# Reshaping a minibinder for ZapA, mutation by mutation

ZapA is a bacterial cell division protein, here from Eubacteriales. The site on it combines helical surface with neighboring strands, and the binder is a 64-residue miniprotein with a short strand and three helices.

Target sequence: MPILMPDVFLTNKEIAMENQTKVLIGGQVYTLNGNESEEYMQRVALYLNKKMDELKSGADLKRMNSKMQSILLAINIVDDLFKERKNVEEEKKRVLALTNENKRLHREIEKTKQELEEYLKVLNAE

Starting binder: SANITVEGGDPIALLLALVIIVAKSVDEWSDETERAIRRLLKQNDISDEDTDQTVEMFRRIAEQ

Modelled complex:
């Protein structure tokens, strides 16, 4: 089966050949070698392709050599990543605050129920 | 422990390696993170000036 040969880069396999993942980036196949899962590597590739597509429709990448384009793209991707991480951390704090308020309200309800139970016992005393 | 190897020369390989190195430092920027970035950029023939600027930009993002 003839296929177009991209500039495929294969890391030589040695004793522990685990977590080798072939991914498609920018129409070319790359082999990633590391201790990360295939699912993680595929998600990274998918995100990169999406960002590459978005940036190709924009701006100022046309004037840079291809390696500097990659660096600028990496900076933009990492900036988006860290901003989203901050948003997640802020949301986690909000969930914790709501969880604590929920626990406080449940204690208040239980305390009120115990007080009512005690009043009912007094009223039913013969 | 992770050890990601992407051999140089290809601009997309450079992109992927940079993102992976910095993403793994999302919890804490370290001297090892900086050294990995500098090694990668040297392997890709990036000037010392562009390398310094790039490292500073990533550090600023990680520390904000």

Every structure and binding effect here is computed, not measured. Each candidate is compared with the parent sequence, the best design so far. Mutations are always in the binder, and their contact partners are ZapA residues.

## I12Y

I12, in the first helix, rests against ZapA's I25 and Y30. Would you expect I12Y to loosen the binder's hold?

Prediction: Yes, it loosens. Tyrosine keeps those partners and reaches ZapA's G26 and M52, so contacts alone don't explain the loss.

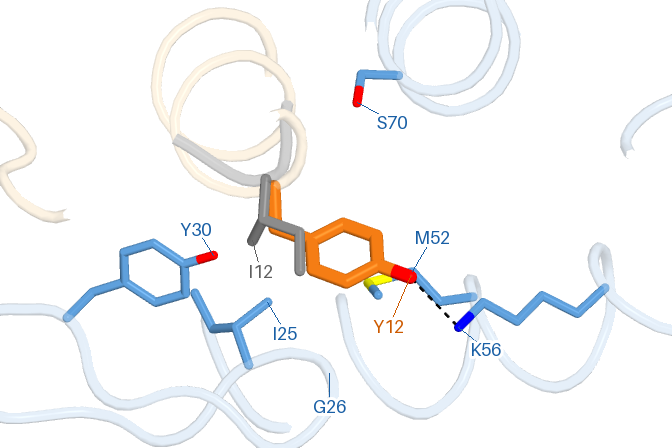
I12Y near ZapA's I25, G26, Y30 and M52, with the old side chain gray, the new one orange and target residues blue. Dashes in these pictures mark polar contacts in a single prediction; the discussion ignores those that don't recur across predictions.

## G9S

G9, in a loop, only grazes ZapA's K67. Is G9S expected to enhance or reduce affinity?

Prediction: Neither. Serine stays just as peripheral.

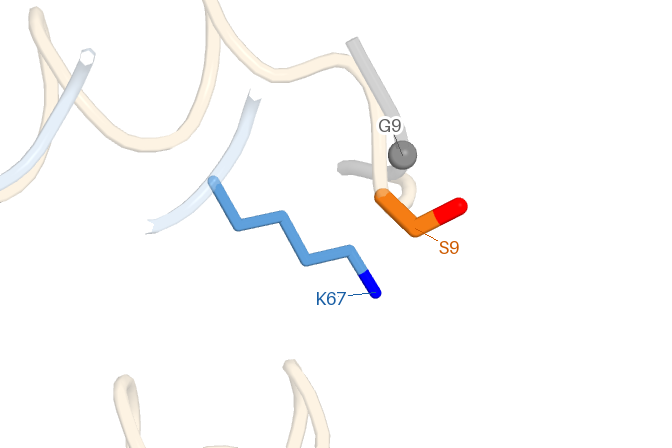
G9S beside ZapA's K67.

## I4S, L15H and I46Y

Loop residue I4 brushes ZapA's N33, E36 and M41. L15, in the first helix, meets ZapA's S70, L73 and A74, and loop residue I46 meets its M68 and I71. True or false: these mutations weaken predicted binding.

Prediction: True, and drastically. No reliable pose emerges. Making three hydrophobic side chains more polar may be the cause, but none can be blamed individually.

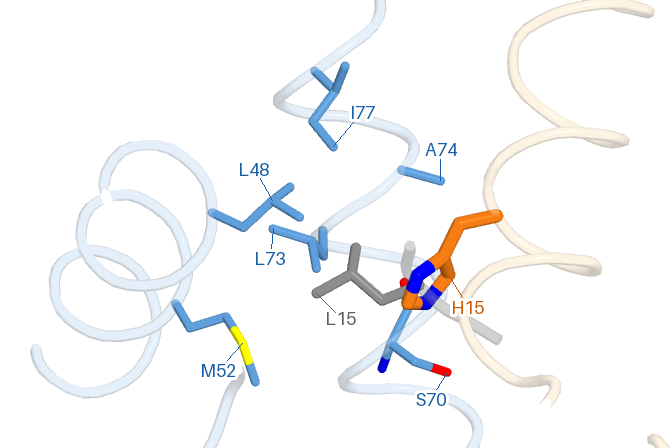
L15H near ZapA's S70, L73 and A74.

## G9S and D50E

G9 skims ZapA's K67, while D50, in the third helix, leans on its M68. True or false: this variant would outperform the parent sequence.

Prediction: False, the two roughly tie. Glutamate keeps the charge and the partner, and serine remains marginal.

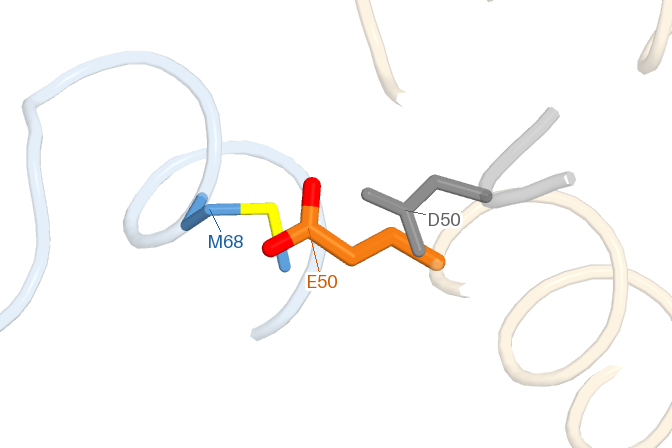
D50E beside ZapA's M68.

## P11A

P11, early in the first helix, touches ZapA's S66 and K67 and hydrogen-bonds to its S70 through the backbone. Briefly: P11A and binding?

Prediction: No appreciable effect. Alanine loses K67 but keeps the rest, suggesting that the proline ring is dispensable.

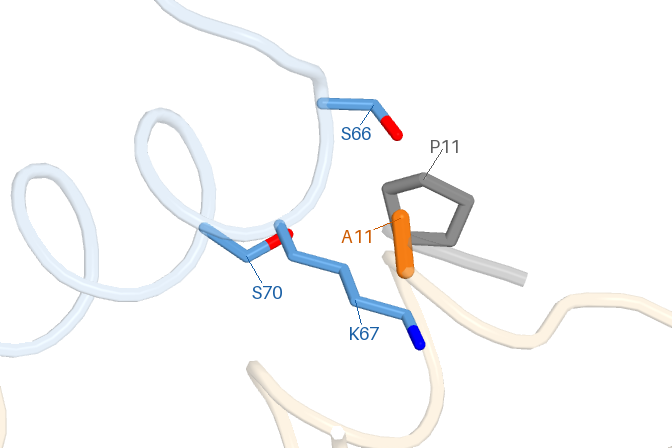
P11A with ZapA's S66, K67 and S70.

## E7Y, L15Y and A62E

Strand residue E7 has no steady partner, L15 meets ZapA's S70, L73 and A74, and A62, in the third helix, touches its F82. Would this variant bind better or worse than the parent sequence?

Prediction: Worse. Y7 finds ZapA's P2, and Y15 extends to its L48, M52 and I77, hydrogen-bonding to the L48 backbone. E62 puts a charge against the target's F82 ring, which may offset those gains.

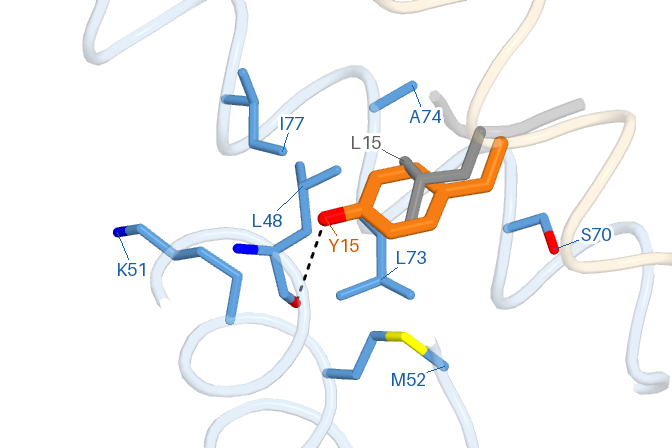
L15Y among ZapA's L48, M52, S70, L73, A74 and I77.

## V19A and A62L

V19, in the first helix, sits against ZapA's A74 and I77, and A62 against its F82. Would you expect this pair to loosen the hold?

Prediction: Yes, it loosens. L62 keeps its partner, but A19 has no steady contact and the pose shifts. Shortening valine plausibly leaves a gap in the hydrophobic packing.

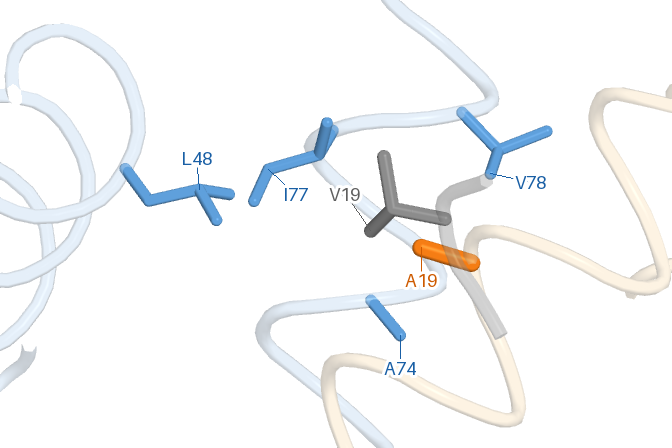
V19A near ZapA's A74, I77 and V78.

## S25A, M57A and A62V

Loop residue S25 grazes ZapA's F82. In the third helix, M57 touches the target's I75 and A62 its F82. Is this trio expected to enhance or reduce affinity?

Prediction: Enhance it, and this becomes the parent sequence. A57 and V62 keep the same partners, while A25 also brushes ZapA's R85. The pose shifts, and R85 trades contact with binder V26 for a hydrogen bond to the backbone of binder A23. The mutations may jointly seat the helices better.

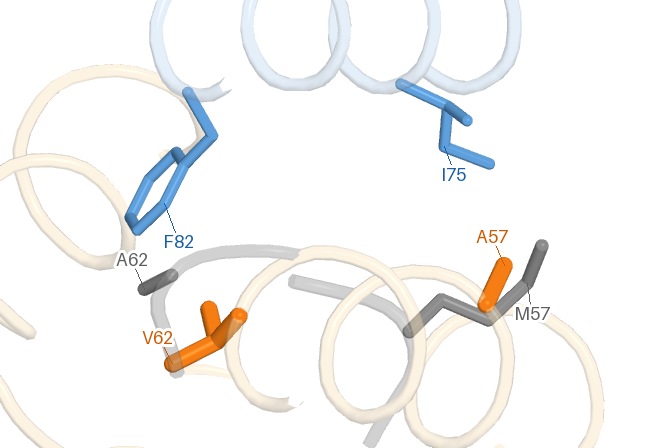
M57A and A62V with ZapA's I75 and F82.

## F58W

F58, in the third helix, nestles against ZapA's A74, I75 and V78. True or false: F58W makes a weaker predicted binder.

Prediction: True, far weaker. The complex has no trustworthy pose. Tryptophan is probably too large for the space phenylalanine fills.

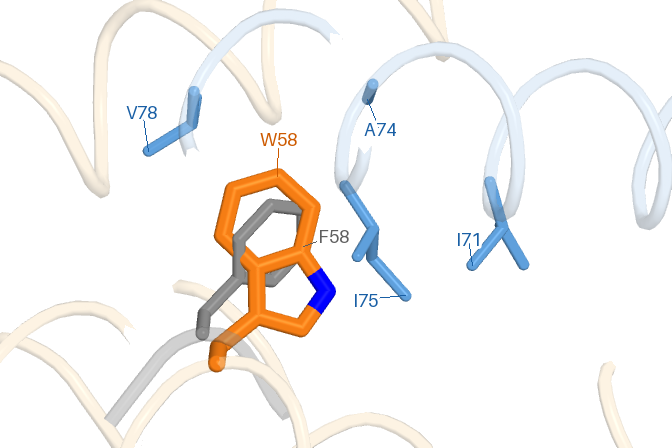
F58W near ZapA's I71, A74, I75 and V78.

## I4V and T5S

In the current pose, I4 touches ZapA's L10, and strand residue T5 pairs backbones with it. True or false: this variant would outperform the parent sequence.

Prediction: False, they come out about level. V4 now meets ZapA's L32, while S5 touches its F9 and hydrogen-bonds to N33. This end of the binder seems able to swap partners cheaply.

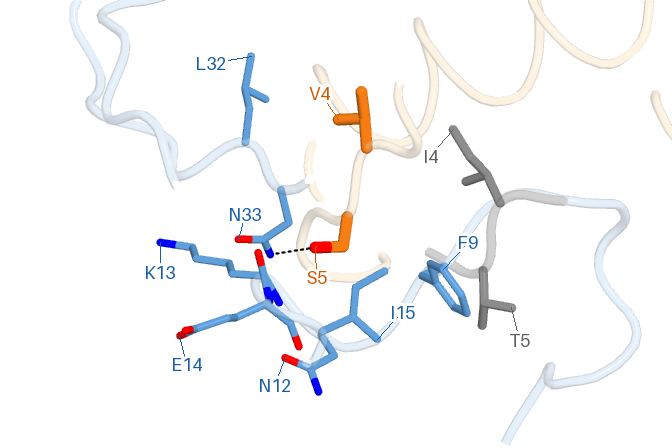
I4V and T5S near ZapA's F9, L32 and N33, with the old binder laid onto the new pose.

## D10M and L15Y

In the first helix, D10 touches ZapA's Y30, and L15 its L73 and A74. Briefly: this pair and binding?

Prediction: It impairs binding severely, and the pose becomes uncertain. Tyrosine may crowd the interface, though it fitted in an earlier candidate. Losing an aspartate that could stabilize the helix's start may also matter.

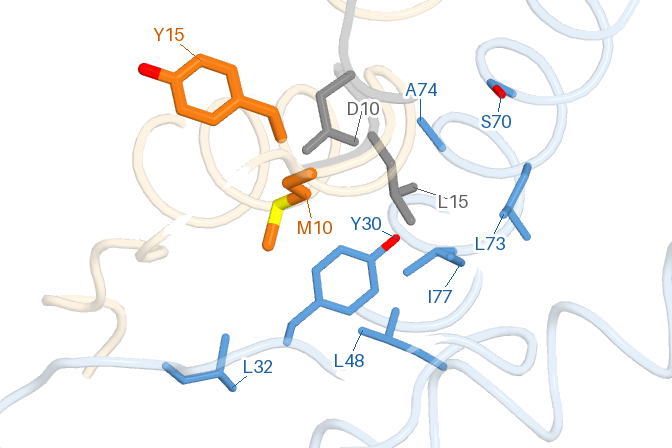
D10M and L15Y near ZapA's Y30, L73 and A74.

## T54I

T54, in the third helix, contacts ZapA's I71. Would T54I bind better or worse than the parent sequence?

Prediction: About the same. Isoleucine keeps that partner, but binder I46 and D50 lose ZapA's M68, and binder A57 loses its I75. Those losses may cancel any hydrophobic gain.

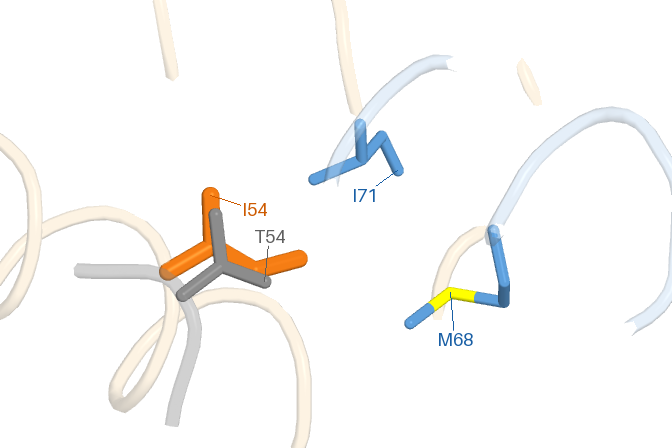
T54I with ZapA's M68 and I71.

## I20Q

I20, in the first helix, makes no steady contact with ZapA. Would you expect I20Q to loosen the hold?

Prediction: No, it tightens it, giving a new parent sequence. Glutamine has no steady partner either, but the pose shifts. Binder T5 and E7 form backbone hydrogen bonds with ZapA's N33 and T31, and binder I4 reaches its M41. The effect looks indirect, perhaps because a polar residue here favors the strand-paired arrangement.

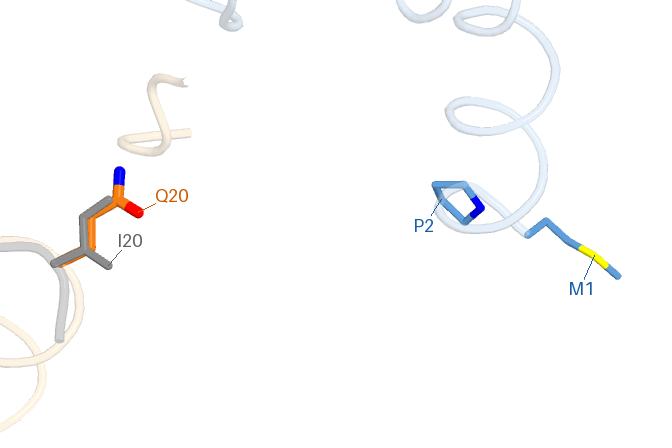
I20Q near ZapA's M1 and P2.

## A17G

A17, also in the first helix, has no steady target partner. Is A17G expected to enhance or reduce affinity?

Prediction: Neither. Glycine, which usually destabilizes helices, stays off the interface, and nearby contacts rearrange without net benefit.

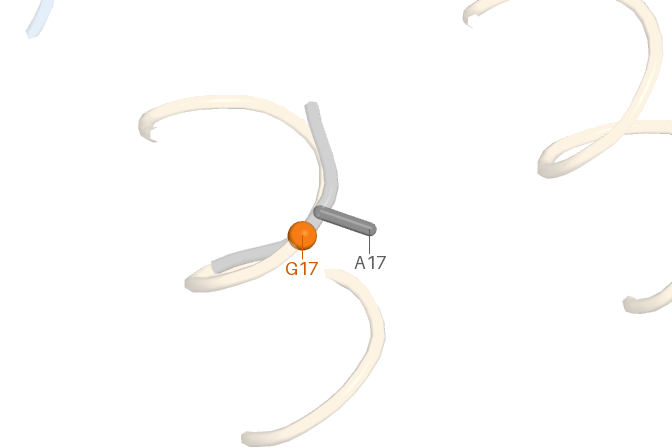
A17G, with no target residue close enough to draw.

## T5I, A23Q and I61M

T5 pairs backbones with ZapA's N33, and A23's backbone hydrogen-bonds to its R85. I61, in the third helix, lies against the target's V78, D79 and F82. True or false: these mutations weaken predicted binding.

Prediction: True. M61 adds ZapA's I75, and Q23 trades its hydrogen bond for contact with ZapA's L81. Both I5 and binder E7 lose their backbone pairing, a plausible reason for the decline.

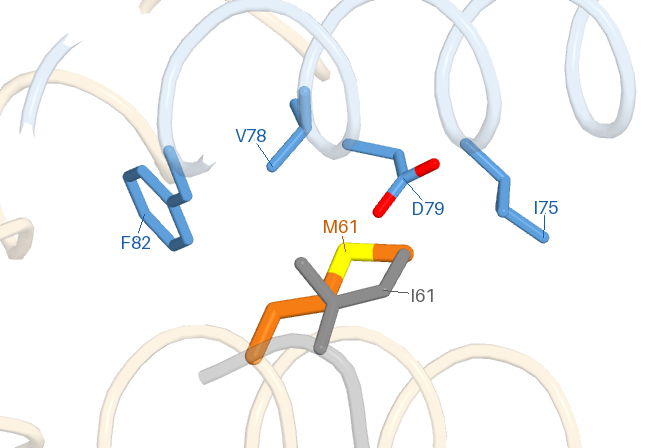
I61M with ZapA's I75, V78, D79 and F82.

## P11A and L16F

P11 touches ZapA's S66 and hydrogen-bonds to its S70, while L16, on the same helix, has no steady partner. True or false: this variant would outperform the parent sequence.

Prediction: True, and it takes over as the parent sequence. A11 keeps those contacts and adds ZapA's K67. F16 reaches the target's L32, V44 and L48, and binder L15 also gains L48. Since P11A alone was neutral earlier, the ring covering this hydrophobic patch is the likelier cause, though L16F is never tested alone.

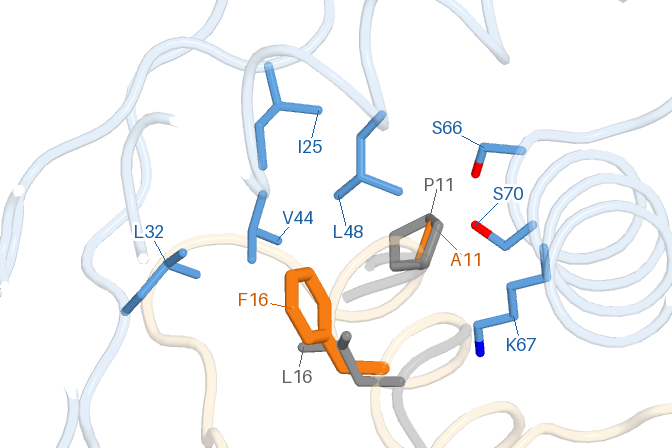
P11A and L16F with ZapA's L32, V44, L48, S66, K67 and S70.

## L15F and V62A

L15 now contacts ZapA's L48, L73 and A74, and V62 its F82. Briefly: this pair and binding?

Prediction: It impairs binding. A62 keeps its partner and F15 adds ZapA's S70 and I77, but binder F16 loses the target's V44 and L48, and binder V19 loses I77. The larger ring may displace its neighbors.

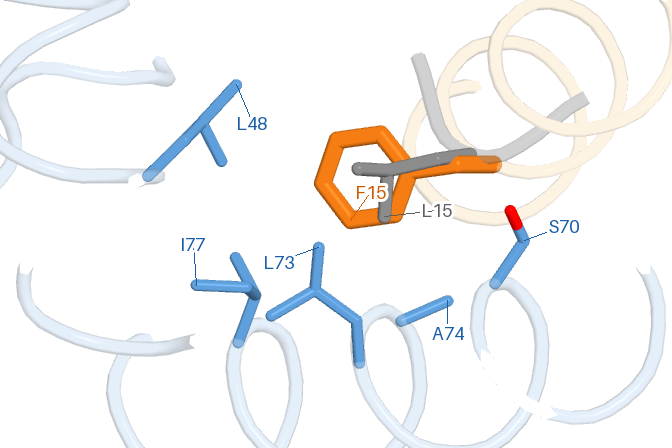
L15F among ZapA's L48, S70, L73, A74 and I77.

## D50E

D50 still leans on ZapA's M68. Would D50E alone bind better or worse than the parent sequence?

Prediction: About the same. Glutamate keeps M68 while binder I46 loses it, so either acid seems to serve.

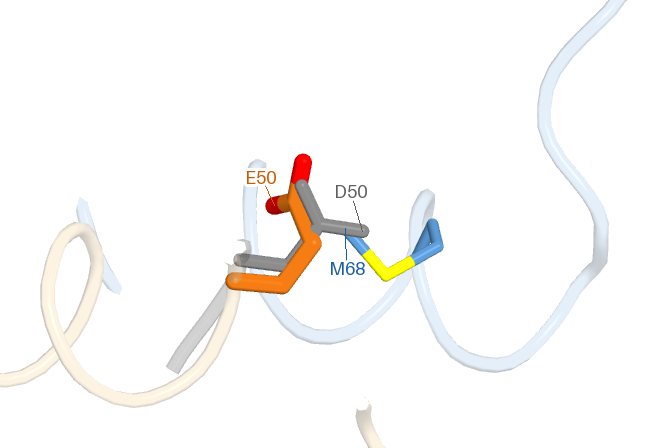
D50E next to ZapA's M68.

## V6Y, A23T and I61K

Strand residue V6 touches ZapA's Y30 and L32, A23's backbone hydrogen-bonds to its R85, and I61 meets its V78, D79 and F82. Would you expect these mutations to loosen the hold?

Prediction: Yes, it loosens. K61 forms a salt bridge with ZapA's D79 but gives up V78 and F82. Y6 and T23 only skim the target, and binder F16 loses ZapA's L32. The charge pair apparently cannot repay the lost packing.

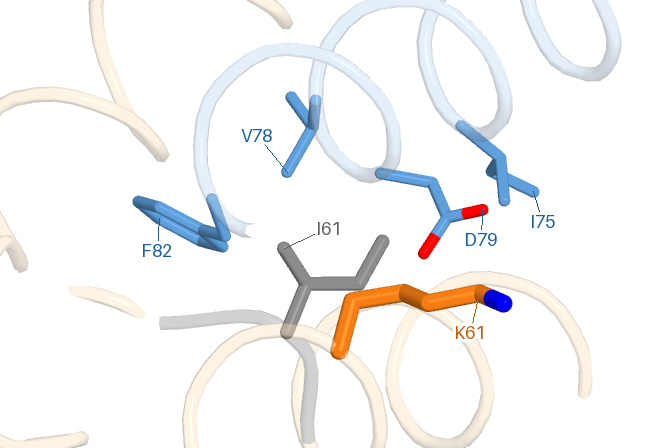
I61K with ZapA's I75, V78, D79 and F82.

## What ZapA wants from a binder

The best design carries P11A, L16F, I20Q, S25A, M57A and A62V. It is predicted to bind far better than the start, with a confidently modelled interface.

Final binder: SANITVEGGDAIALLFALVQIVAKAVDEWSDETERAIRRLLKQNDISDEDTDQTVEAFRRIVEQ

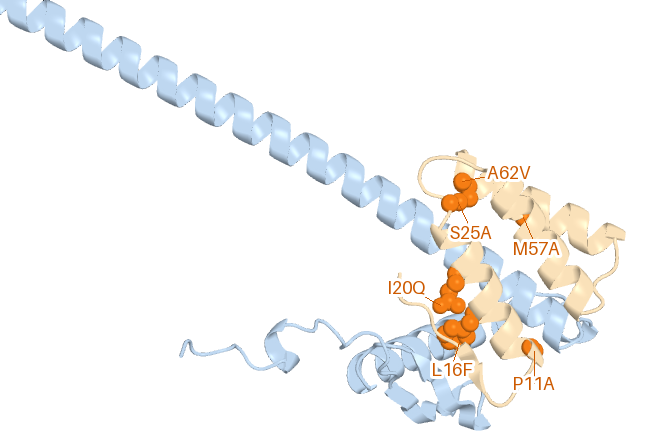
The final complex, with ZapA pale blue, the binder pale orange and side chains that differ from the start as orange spheres.

The predictions favor close-fitting hydrophobic side chains along ZapA's I71, A74, I75, I77, V78 and F82. Binder L15, L18, V19, F58, I61 and V62 supply much of that surface, with L14, L41 and I46 gathered around the target's I71. They also favor phenylalanine at binder position 16, facing ZapA's L32, V44 and L48, and the compact I12 against its I25 and Y30.

At the edge, the favored pose pairs the backbone of binder T5 and E7 with ZapA's N33 and T31. Polar glutamine is preferred to isoleucine at binder position 20, off the interface, while positions 9, 11, 17, 50 and 54 tolerate the changes tried.

The predictions disfavor tyrosine at binder position 12 and especially tryptophan at 58. Candidates that put a ring at 15, shrink V19 or place a charge at 61 or 62 also fare worse, though always alongside other mutations. A new contact is a poor bargain when it disturbs the existing packing or strand pairing.